Designing an antibody Fv against a CsbD family protein

How does an antibody grip a surface made largely of charged and polar side chains? Such groups are comfortable in water, and burying them costs energy unless the binder supplies suitable partners. This site on a CsbD family protein from Pseudomonadota poses that problem across helices and loops, where acids and bases mingle with threonines and a few hydrophobic residues.

Target sequence: MSQPYAGDIKSKWEQHVGTARTTWDKLTEDELRKSDGHEQKLVGLVQERYAISRDEADKQVKGFLEKCKA

Starting Fv: VH: EVQLVESGGGLVKPGGSLRLSCAASGFTFSNYNMHWVRQTPEKRLEWVATIERGSGNTYFPDSVKGRFTISRDNAKNSLYLQMNSLRAEDTAVYYCARPGPTDGGSSTAGLGVWGQGTTVTVSS VL: DIVMTQTPLSLSVTPGQPASISCKSSQRLQLSYGKNYLNWYLQKPGQSPQLLIYYASKRFSGVPDRFSGSGSGTDFTLKISRVEAEDVGVYYCMQHRSSPETFGGGTKVEIK

Predicted structure:
Amino acid sequence: MSQPYAGDIKSKWEQHVGTARTTWDKLTEDELRKSDGHEQKLVGLVQERYAISRDEADKQVKGFLEKCKA
Amino acid sequence: EVQLVESGGGLVKPGGSLRLSCAASGFTFSNYNMHWVRQTPEKRLEWVATIERGSGNTYFPDSVKGRFTISRDNAKNSLYLQMNSLRAEDTAVYYCARPGPTDGGSSTAGLGVWGQGTTVTVSS
Amino acid sequence: DIVMTQTPLSLSVTPGQPASISCKSSQRLQLSYGKNYLNWYLQKPGQSPQLLIYYASKRFSGVPDRFSGSGSGTDFTLKISRVEAEDVGVYYCMQHRSSPETFGGGTKVEIK
Repeated sequence: MSQPYAGDIKSKWEQHVGTARTTWDKLTEDELRKSDGHEQKLVGLVQERYAISRDEADKQVKGFLEKCKA
Repeated sequence: EVQLVESGGGLVKPGGSLRLSCAASGFTFSNYNMHWVRQTPEKRLEWVATIERGSGNTYFPDSVKGRFTISRDNAKNSLYLQMNSLRAEDTAVYYCARPGPTDGGSSTAGLGVWGQGTTVTVSS
Repeated sequence: DIVMTQTPLSLSVTPGQPASISCKSSQRLQLSYGKNYLNWYLQKPGQSPQLLIYYASKRFSGVPDRFSGSGSGTDFTLKISRVEAEDVGVYYCMQHRSSPETFGGGTKVEIK
């Protein structure tokens, strides 16, 4: 439950799926929708798909979600 | 016409450095992920690096991670590969590659555009 | 890493006859009910690789319809219905489902 703005991000997640696809085009729309924008679900997907460390995946996801608040 | 032209290959000693360039033309460069792929003397193809269009995130296989850096200059339609601490096993023809026709700008389709390649030889 | 295994290593074909190349991956290349993240490339003698098939079965622009791709999951096939002289070269499969992207070892196609 490490989402920066769980209520706001979760309620608007659908509008960010397209931007998430351009950020991580190895992630499918279905996976992204099912994540509901939850930070730890996104970190797990990115870490697995891109074979990067959890720290690096966490950094990428946190940066993406901060941009979603704008 | 869509083109990619690599340059900067040459002979270098182990432990040396080399910078490859790729000049792109005929398409909107900033809309595409860009890739480096190399072909060894044994004709194996190996992915070397990716730089993503929007995020600028970069990805490398373990064999080059920490030694190679990929960058792009969208204003100059140019892609770069900085290769440091070169080893004999880095000897290859290096190709710059762009994903083929995209579904609304997606870059996950196959690599539809390749340059002619530039040869890197790492030898004492 | 996802290992890509191609068979056969080489293939000698009489012109006008069919050819078939197998590519097997160590992990599934299909995510959910989406696409198979598998491409086929041809490298003709003295040339750069060129894309033939993407998403396992879709022909890239300009590729003749005698080339077809099929398969799903871990087993994929490239077929050439009638081999022509310009089809000579090395064929590679490649996965892009997960990093690191990986290629098969290649299948050399020759005319006999």

All structures and binding changes described here are predictions of a computational model, not experimental observations. Residues are numbered sequentially along each chain, not by an antibody numbering scheme. Each round makes one or two replacements in the best design so far.

Round 1. What does light-chain Y33D, in CDR-L1, do to binding? Prediction: The variant ranks higher. The tyrosine has no steady contact with the target, whereas the aspartate rests against target T28. Its neighbor, light-chain S32, also gains a hydrogen bond to target T28 and contact with target D30. The smaller side chain may let this loop settle closer. Y33D is carried forward.

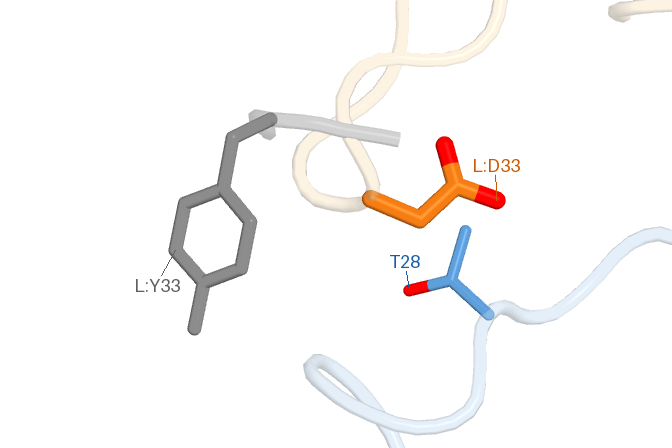
Light-chain Y33D beside target T28 in the new pose, with the old side chain gray, the new one orange and target residues blue. Throughout, dashed lines are the polar contacts of just the one model drawn; a bond that most other predictions lack is treated as absent in the text.

Round 2. How does light-chain S32L, next door, fare? Prediction: It is expected to weaken binding greatly. The serine hydrogen-bonds to target T28 and D30, and with leucine the complex cannot be modelled with confidence. Leucine has no hydroxyl and needs more room, so it probably suits this polar spot poorly. Serine stays.

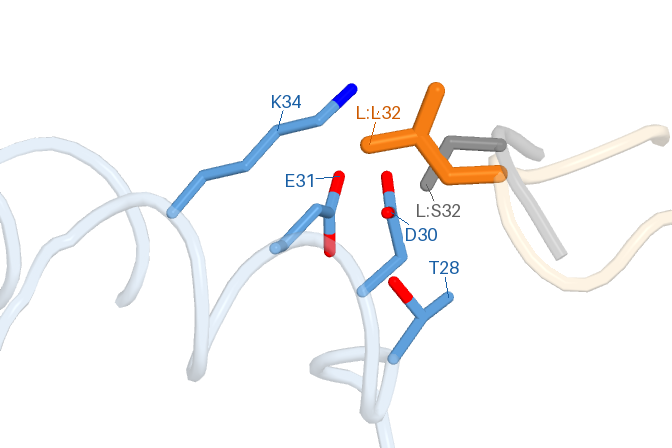
Light-chain S32L, overlaid on the earlier pose, with target T28, D30, E31 and K34.

Round 3. What follows from heavy-chain E52R and Y59F, both in CDR-H2? Prediction: Computed affinity falls sharply. Beforehand, heavy-chain E52 sits near the like-charged target D25, while heavy-chain Y59 lies against target Y50 and I52 and hydrogen-bonds to target Q60. Arginine should relieve the repulsion but is long, and phenylalanine lacks the tyrosine hydroxyl. No reliable pose emerges, and either replacement could be responsible. Neither is kept.

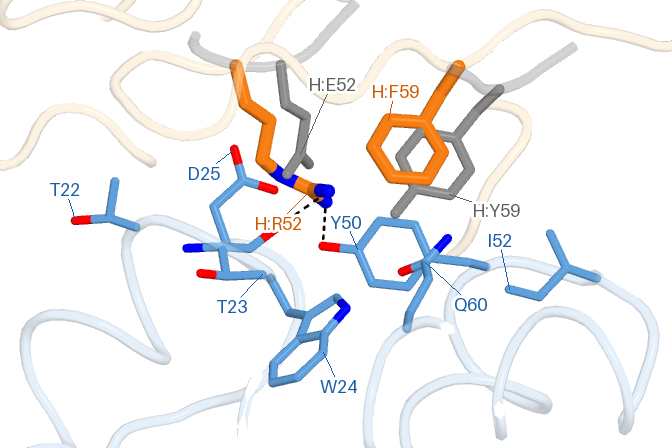
Heavy-chain E52R and Y59F with target residues including D25, Y50, I52 and Q60.

Round 4. What happens with heavy-chain N57R in CDR-H2 and S106G in CDR-H3? Prediction: The pair is far inferior by the score. The asparagine touches and hydrogen-bonds to target Q60, while the serine only grazes target D25. The variant's placement is uncertain. Arginine may overreach a partner suited to a short amide, or glycine may loosen CDR-H3. Both are dropped.

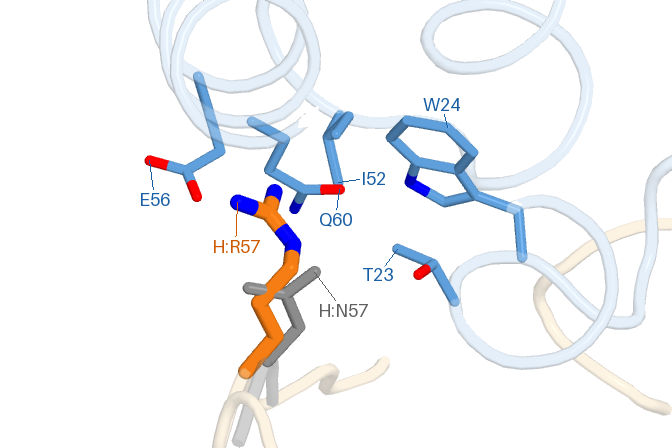
Heavy-chain N57R, overlaid on the earlier pose, with target T23, W24, I52, E56 and Q60.

Round 5. Where do heavy-chain R53G in CDR-H2 and S107M in CDR-H3 leave the design? Prediction: It ranks far lower, without a dependable pose. The arginine merely brushes target T22 at this stage, but the serine hydrogen-bonds to target D25 through both backbone and side chain. Methionine cannot replace that hydroxyl, a plausible cost, although the glycine may contribute too. Neither is retained.

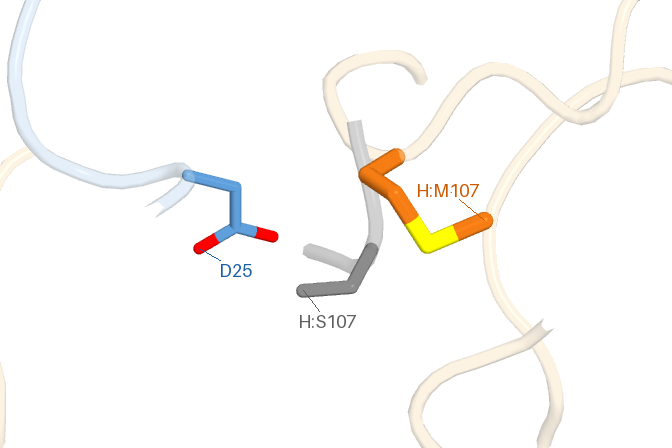
Heavy-chain S107M, overlaid on the earlier pose, beside target D25.

Round 6. What is the effect of heavy-chain G110W in CDR-H3? Prediction: It greatly impairs modelled binding. Neither glycine nor tryptophan makes a steady target contact, yet the pose shifts and light-chain S32 loses its packing against target D30. The large ring seems to disturb the fit indirectly while adding no grip of its own. Glycine stays.

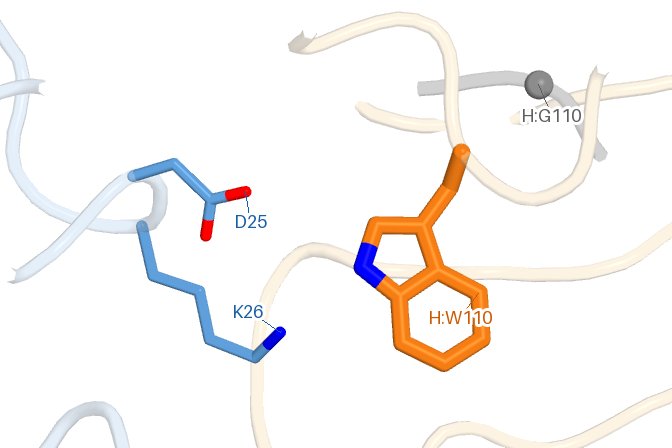
Heavy-chain G110W with target D25 and K26.

Round 7. How do heavy-chain R53N in CDR-H2 and light-chain D33S in CDR-L1 perform together? Prediction: Expected affinity drops steeply. The arginine's contact with target T22 is marginal, and the aspartate leans on target T28. Both replacements remove a charge and shorten a side chain, but with no trustworthy structure for the variant, these modest contacts do not explain so large a loss. Both are discarded.

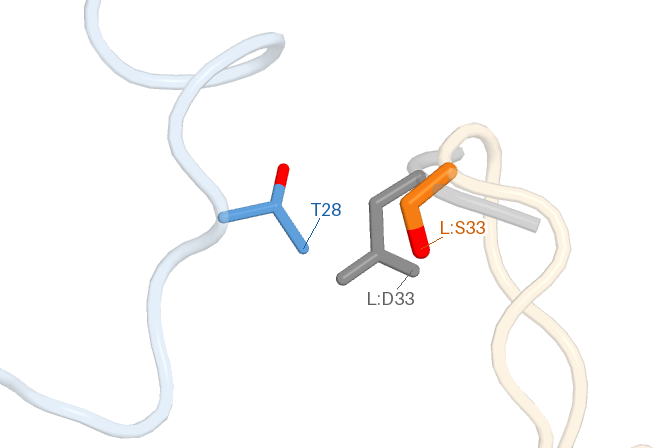
Light-chain D33S, overlaid on the earlier pose, beside target T28.

Round 8. What comes of heavy-chain E52I in CDR-H2 and G112A in CDR-H3? Prediction: Computed affinity rises. The glutamate holds a negative charge close to target D25, whereas isoleucine is neutral and fits against target T23. Heavy-chain position 112 has no steady target contact before or after. Trading repulsion for packing is the likelier explanation, although the alanine's share is not isolated. Both replacements enter the best design so far.

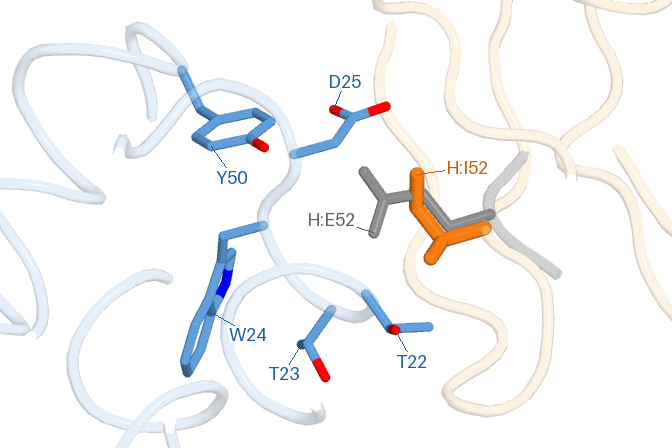
Heavy-chain E52I with target T22, T23, W24, D25 and Y50.

Round 9. What do heavy-chain T102S and L111M, both in CDR-H3, do? Prediction: The ranking is essentially unchanged. Both replacements are conservative, and neither position steadily touches the target in either form. Heavy-chain S106 gains a hydrogen bond to target R21, but that brings no clear net advantage. The pair is not adopted.

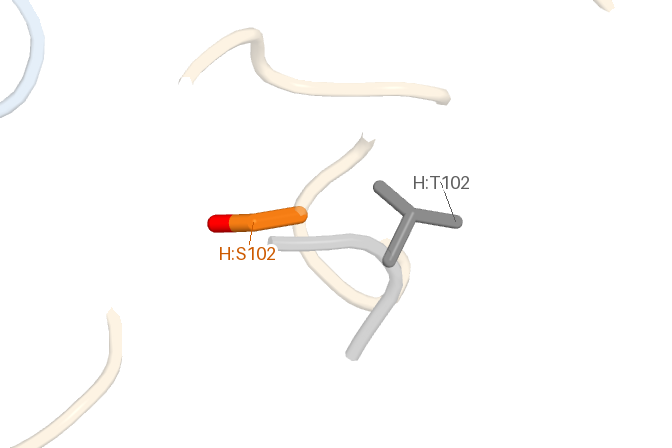
Heavy-chain T102S, with no target residue near enough to draw.

Round 10. How does binding respond to light-chain L31R in CDR-L1? Prediction: It is expected to weaken markedly. The leucine nestles against target T28 and R49, and the arginine variant yields no credible pose. Leucine can lie along the nonpolar parts of those side chains, whereas arginine would probably bring its positive charge close to that of target R49. Leucine stays.

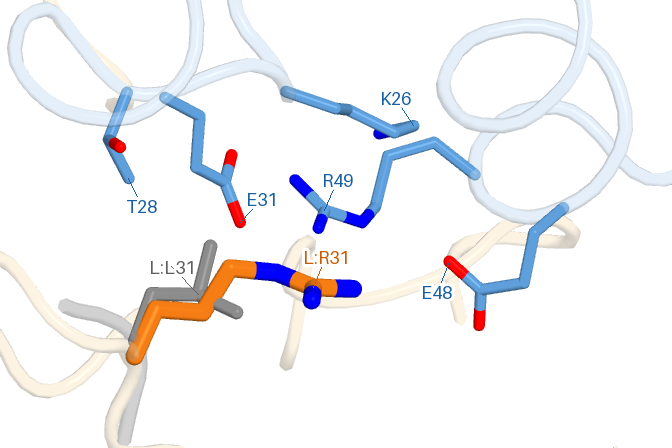
Light-chain L31R with target K26, T28, E31, E48 and R49.

Round 11. What about heavy-chain Y59M in CDR-H2 with S106M in CDR-H3? Prediction: The variant ranks much lower and cannot be placed reliably. Methionine offers neither the tyrosine ring that meets target Y50 and I52 nor a hydroxyl for target Q60. The serine has only a glancing contact with target D25, so losing tyrosine is the stronger suspect, though added bulk in CDR-H3 could also matter. Neither is kept.

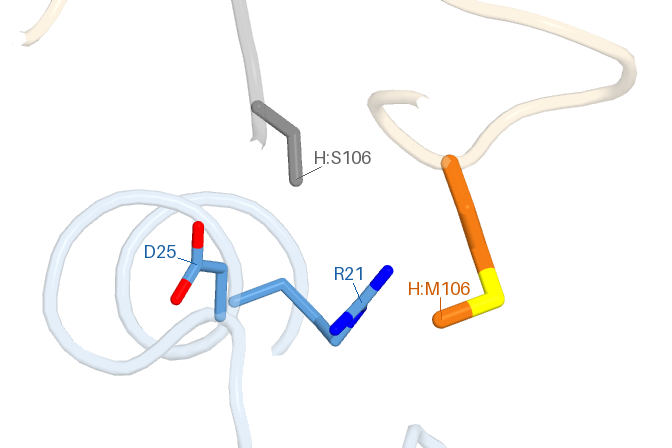
Heavy-chain S106M, overlaid on the earlier pose, with target R21 and D25.

Round 12. What results from heavy-chain R53E in CDR-H2 and light-chain L31I in CDR-L1? Prediction: Modelled affinity falls a long way, and the pose is uncertain. In the best design so far, the arginine now hydrogen-bonds to target T22 and presses against it. Glutamate reverses its charge, while isoleucine branches nearer the backbone than leucine and may fit target T28 and R49 less well. The effects cannot be separated, and both are dropped.

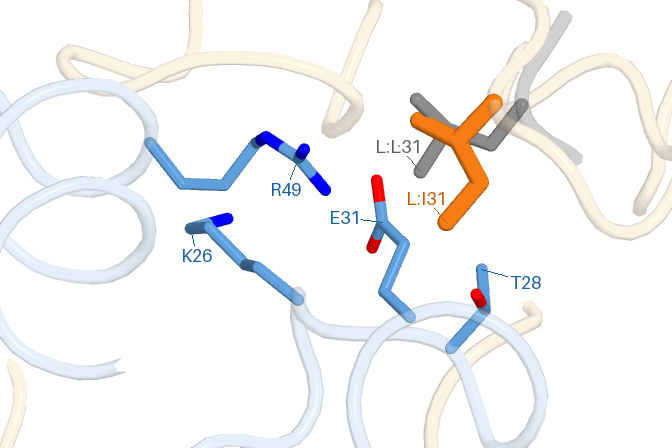
Light-chain L31I, overlaid on the earlier pose, with target K26, T28, E31 and R49.

Round 13. How do heavy-chain N33Y in CDR-H1 and light-chain L31K in CDR-L1 fare? Prediction: They severely impair computed binding, leaving no convincing pose. The asparagine hydrogen-bonds to target D25, a geometry that the much larger tyrosine is unlikely to reproduce. Lysine, like arginine in round 10, would put a positive charge beside target R49. Either could hurt, and neither is carried forward.

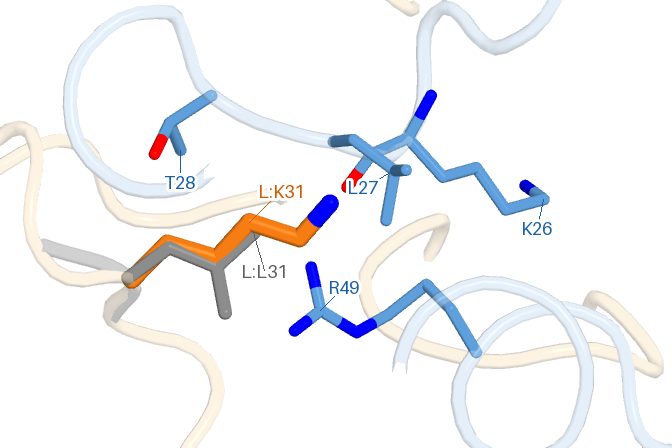
Light-chain L31K, overlaid on the earlier pose, with target K26, L27, T28 and R49.

Round 14. What does light-chain R97D in CDR-L3 do? Prediction: The variant is greatly inferior by the score. The arginine forms a salt bridge with target E48 while sitting near the like-charged target R49. Aspartate might attract target R49, but it is short and would repel target E48. No secure pose results, which suggests that the existing bridge outweighs the nearby repulsion. Arginine stays.

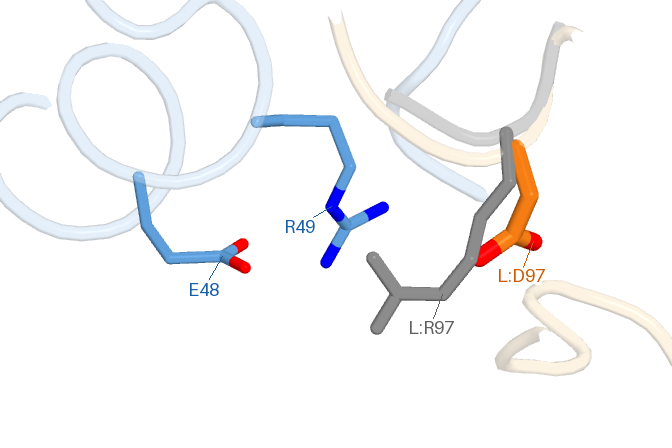
Light-chain R97D, overlaid on the earlier pose, with target E48 and R49.

Round 15. What if heavy-chain R53N in CDR-H2 accompanies light-chain L31D in CDR-L1? Prediction: Expected affinity falls heavily, with no well-defined complex. Asparagine may be too short to keep the hydrogen bond to target T22. Aspartate complements the charge of target R49 but gives up leucine's nonpolar contact with it and with target T28. Neither cause is isolated, and the pair is set aside.

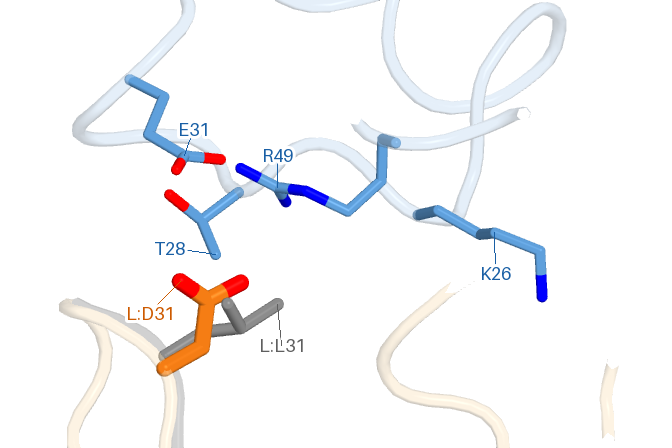
Light-chain L31D, overlaid on the earlier pose, with target K26, T28, E31 and R49.

Round 16. Where does heavy-chain N57P in CDR-H2 rank? Prediction: It ranks far lower. Proline still touches target Q60 but loses the hydrogen bond to it. Farther away, light-chain S32 loses its packing against target D30, and light-chain H96 its backbone hydrogen bond to target K26. The missing amide and a constrained backbone may together unsettle the wider interface. Asparagine stays.

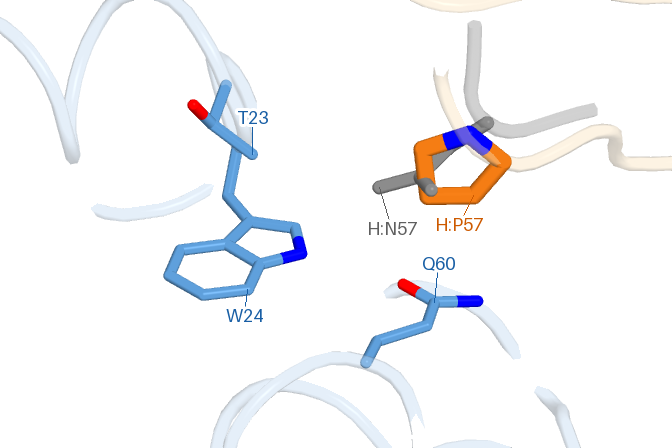
Heavy-chain N57P with target T23, W24 and Q60.

Round 17. What does heavy-chain T102S in CDR-H3 do alone? Prediction: It weakens modelled binding substantially. Neither side chain steadily contacts the target, but the pose moves and heavy-chain N33 loses its hydrogen bond to target D25. Because the same replacement is neutral alongside heavy-chain L111M in round 9, methionine may compensate within the loop, though the contacts do not establish how. Threonine stays.

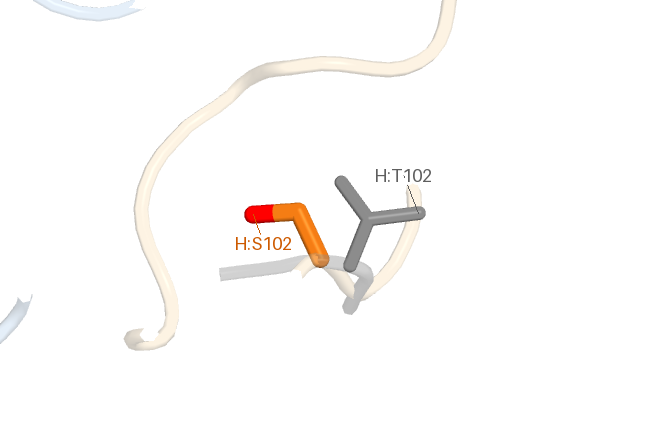
Heavy-chain T102S in the new pose, with no target residue near enough to draw.

The best design overall comes from round 8 and carries light-chain Y33D with heavy-chain E52I and G112A. It ranks far higher than the start, and its interface is predicted with confidence.

Final Fv: VH: EVQLVESGGGLVKPGGSLRLSCAASGFTFSNYNMHWVRQTPEKRLEWVATIIRGSGNTYFPDSVKGRFTISRDNAKNSLYLQMNSLRAEDTAVYYCARPGPTDGGSSTAGLAVWGQGTTVTVSS VL: DIVMTQTPLSLSVTPGQPASISCKSSQRLQLSDGKNYLNWYLQKPGQSPQLLIYYASKRFSGVPDRFSGSGSGTDFTLKISRVEAEDVGVYYCMQHRSSPETFGGGTKVEIK

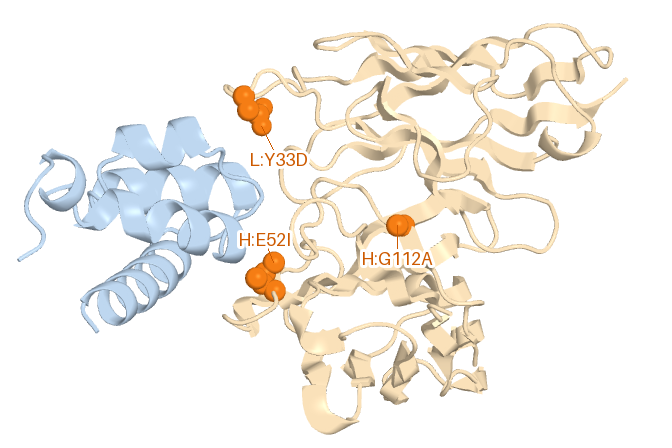
The whole final complex, with the target pale blue, the binder pale orange and side chains that differ from the start as orange spheres.

What does this target want from a binder? Along the stretch from target D25 to D30, the predictions favor mostly compact polar partners. Heavy-chain N33 and S107 hydrogen-bond to target D25, light-chain S32 bonds to target T28 and D30, and light-chain D33 touches target T28. Nonpolar surface belongs close by, with heavy-chain I52 against target T23 and light-chain L31 against target T28 and R49. Around target Y50, I52 and Q60, the favored combination is the ring and hydroxyl of heavy-chain Y59 with the amide of heavy-chain N57.

The predictions also favor matched charges: heavy-chain D103 with target R21, light-chain E101 with target K26, and light-chain R97 with target E48, although only the last is tested by replacement. Heavy-chain R53 reaches target T22, and light-chain H96 and S99 add backbone hydrogen bonds to target K26 and R49, respectively.

Single replacements argue against arginine at light-chain 31, leucine at light-chain 32, aspartate at light-chain 97 and proline at heavy-chain 57. Paired evidence suggests avoiding an acid next to target D25. Finally, the predictions favor caution in CDR-H3, where changing heavy-chain T102 or G110 can shift the pose even though neither steadily touches the target.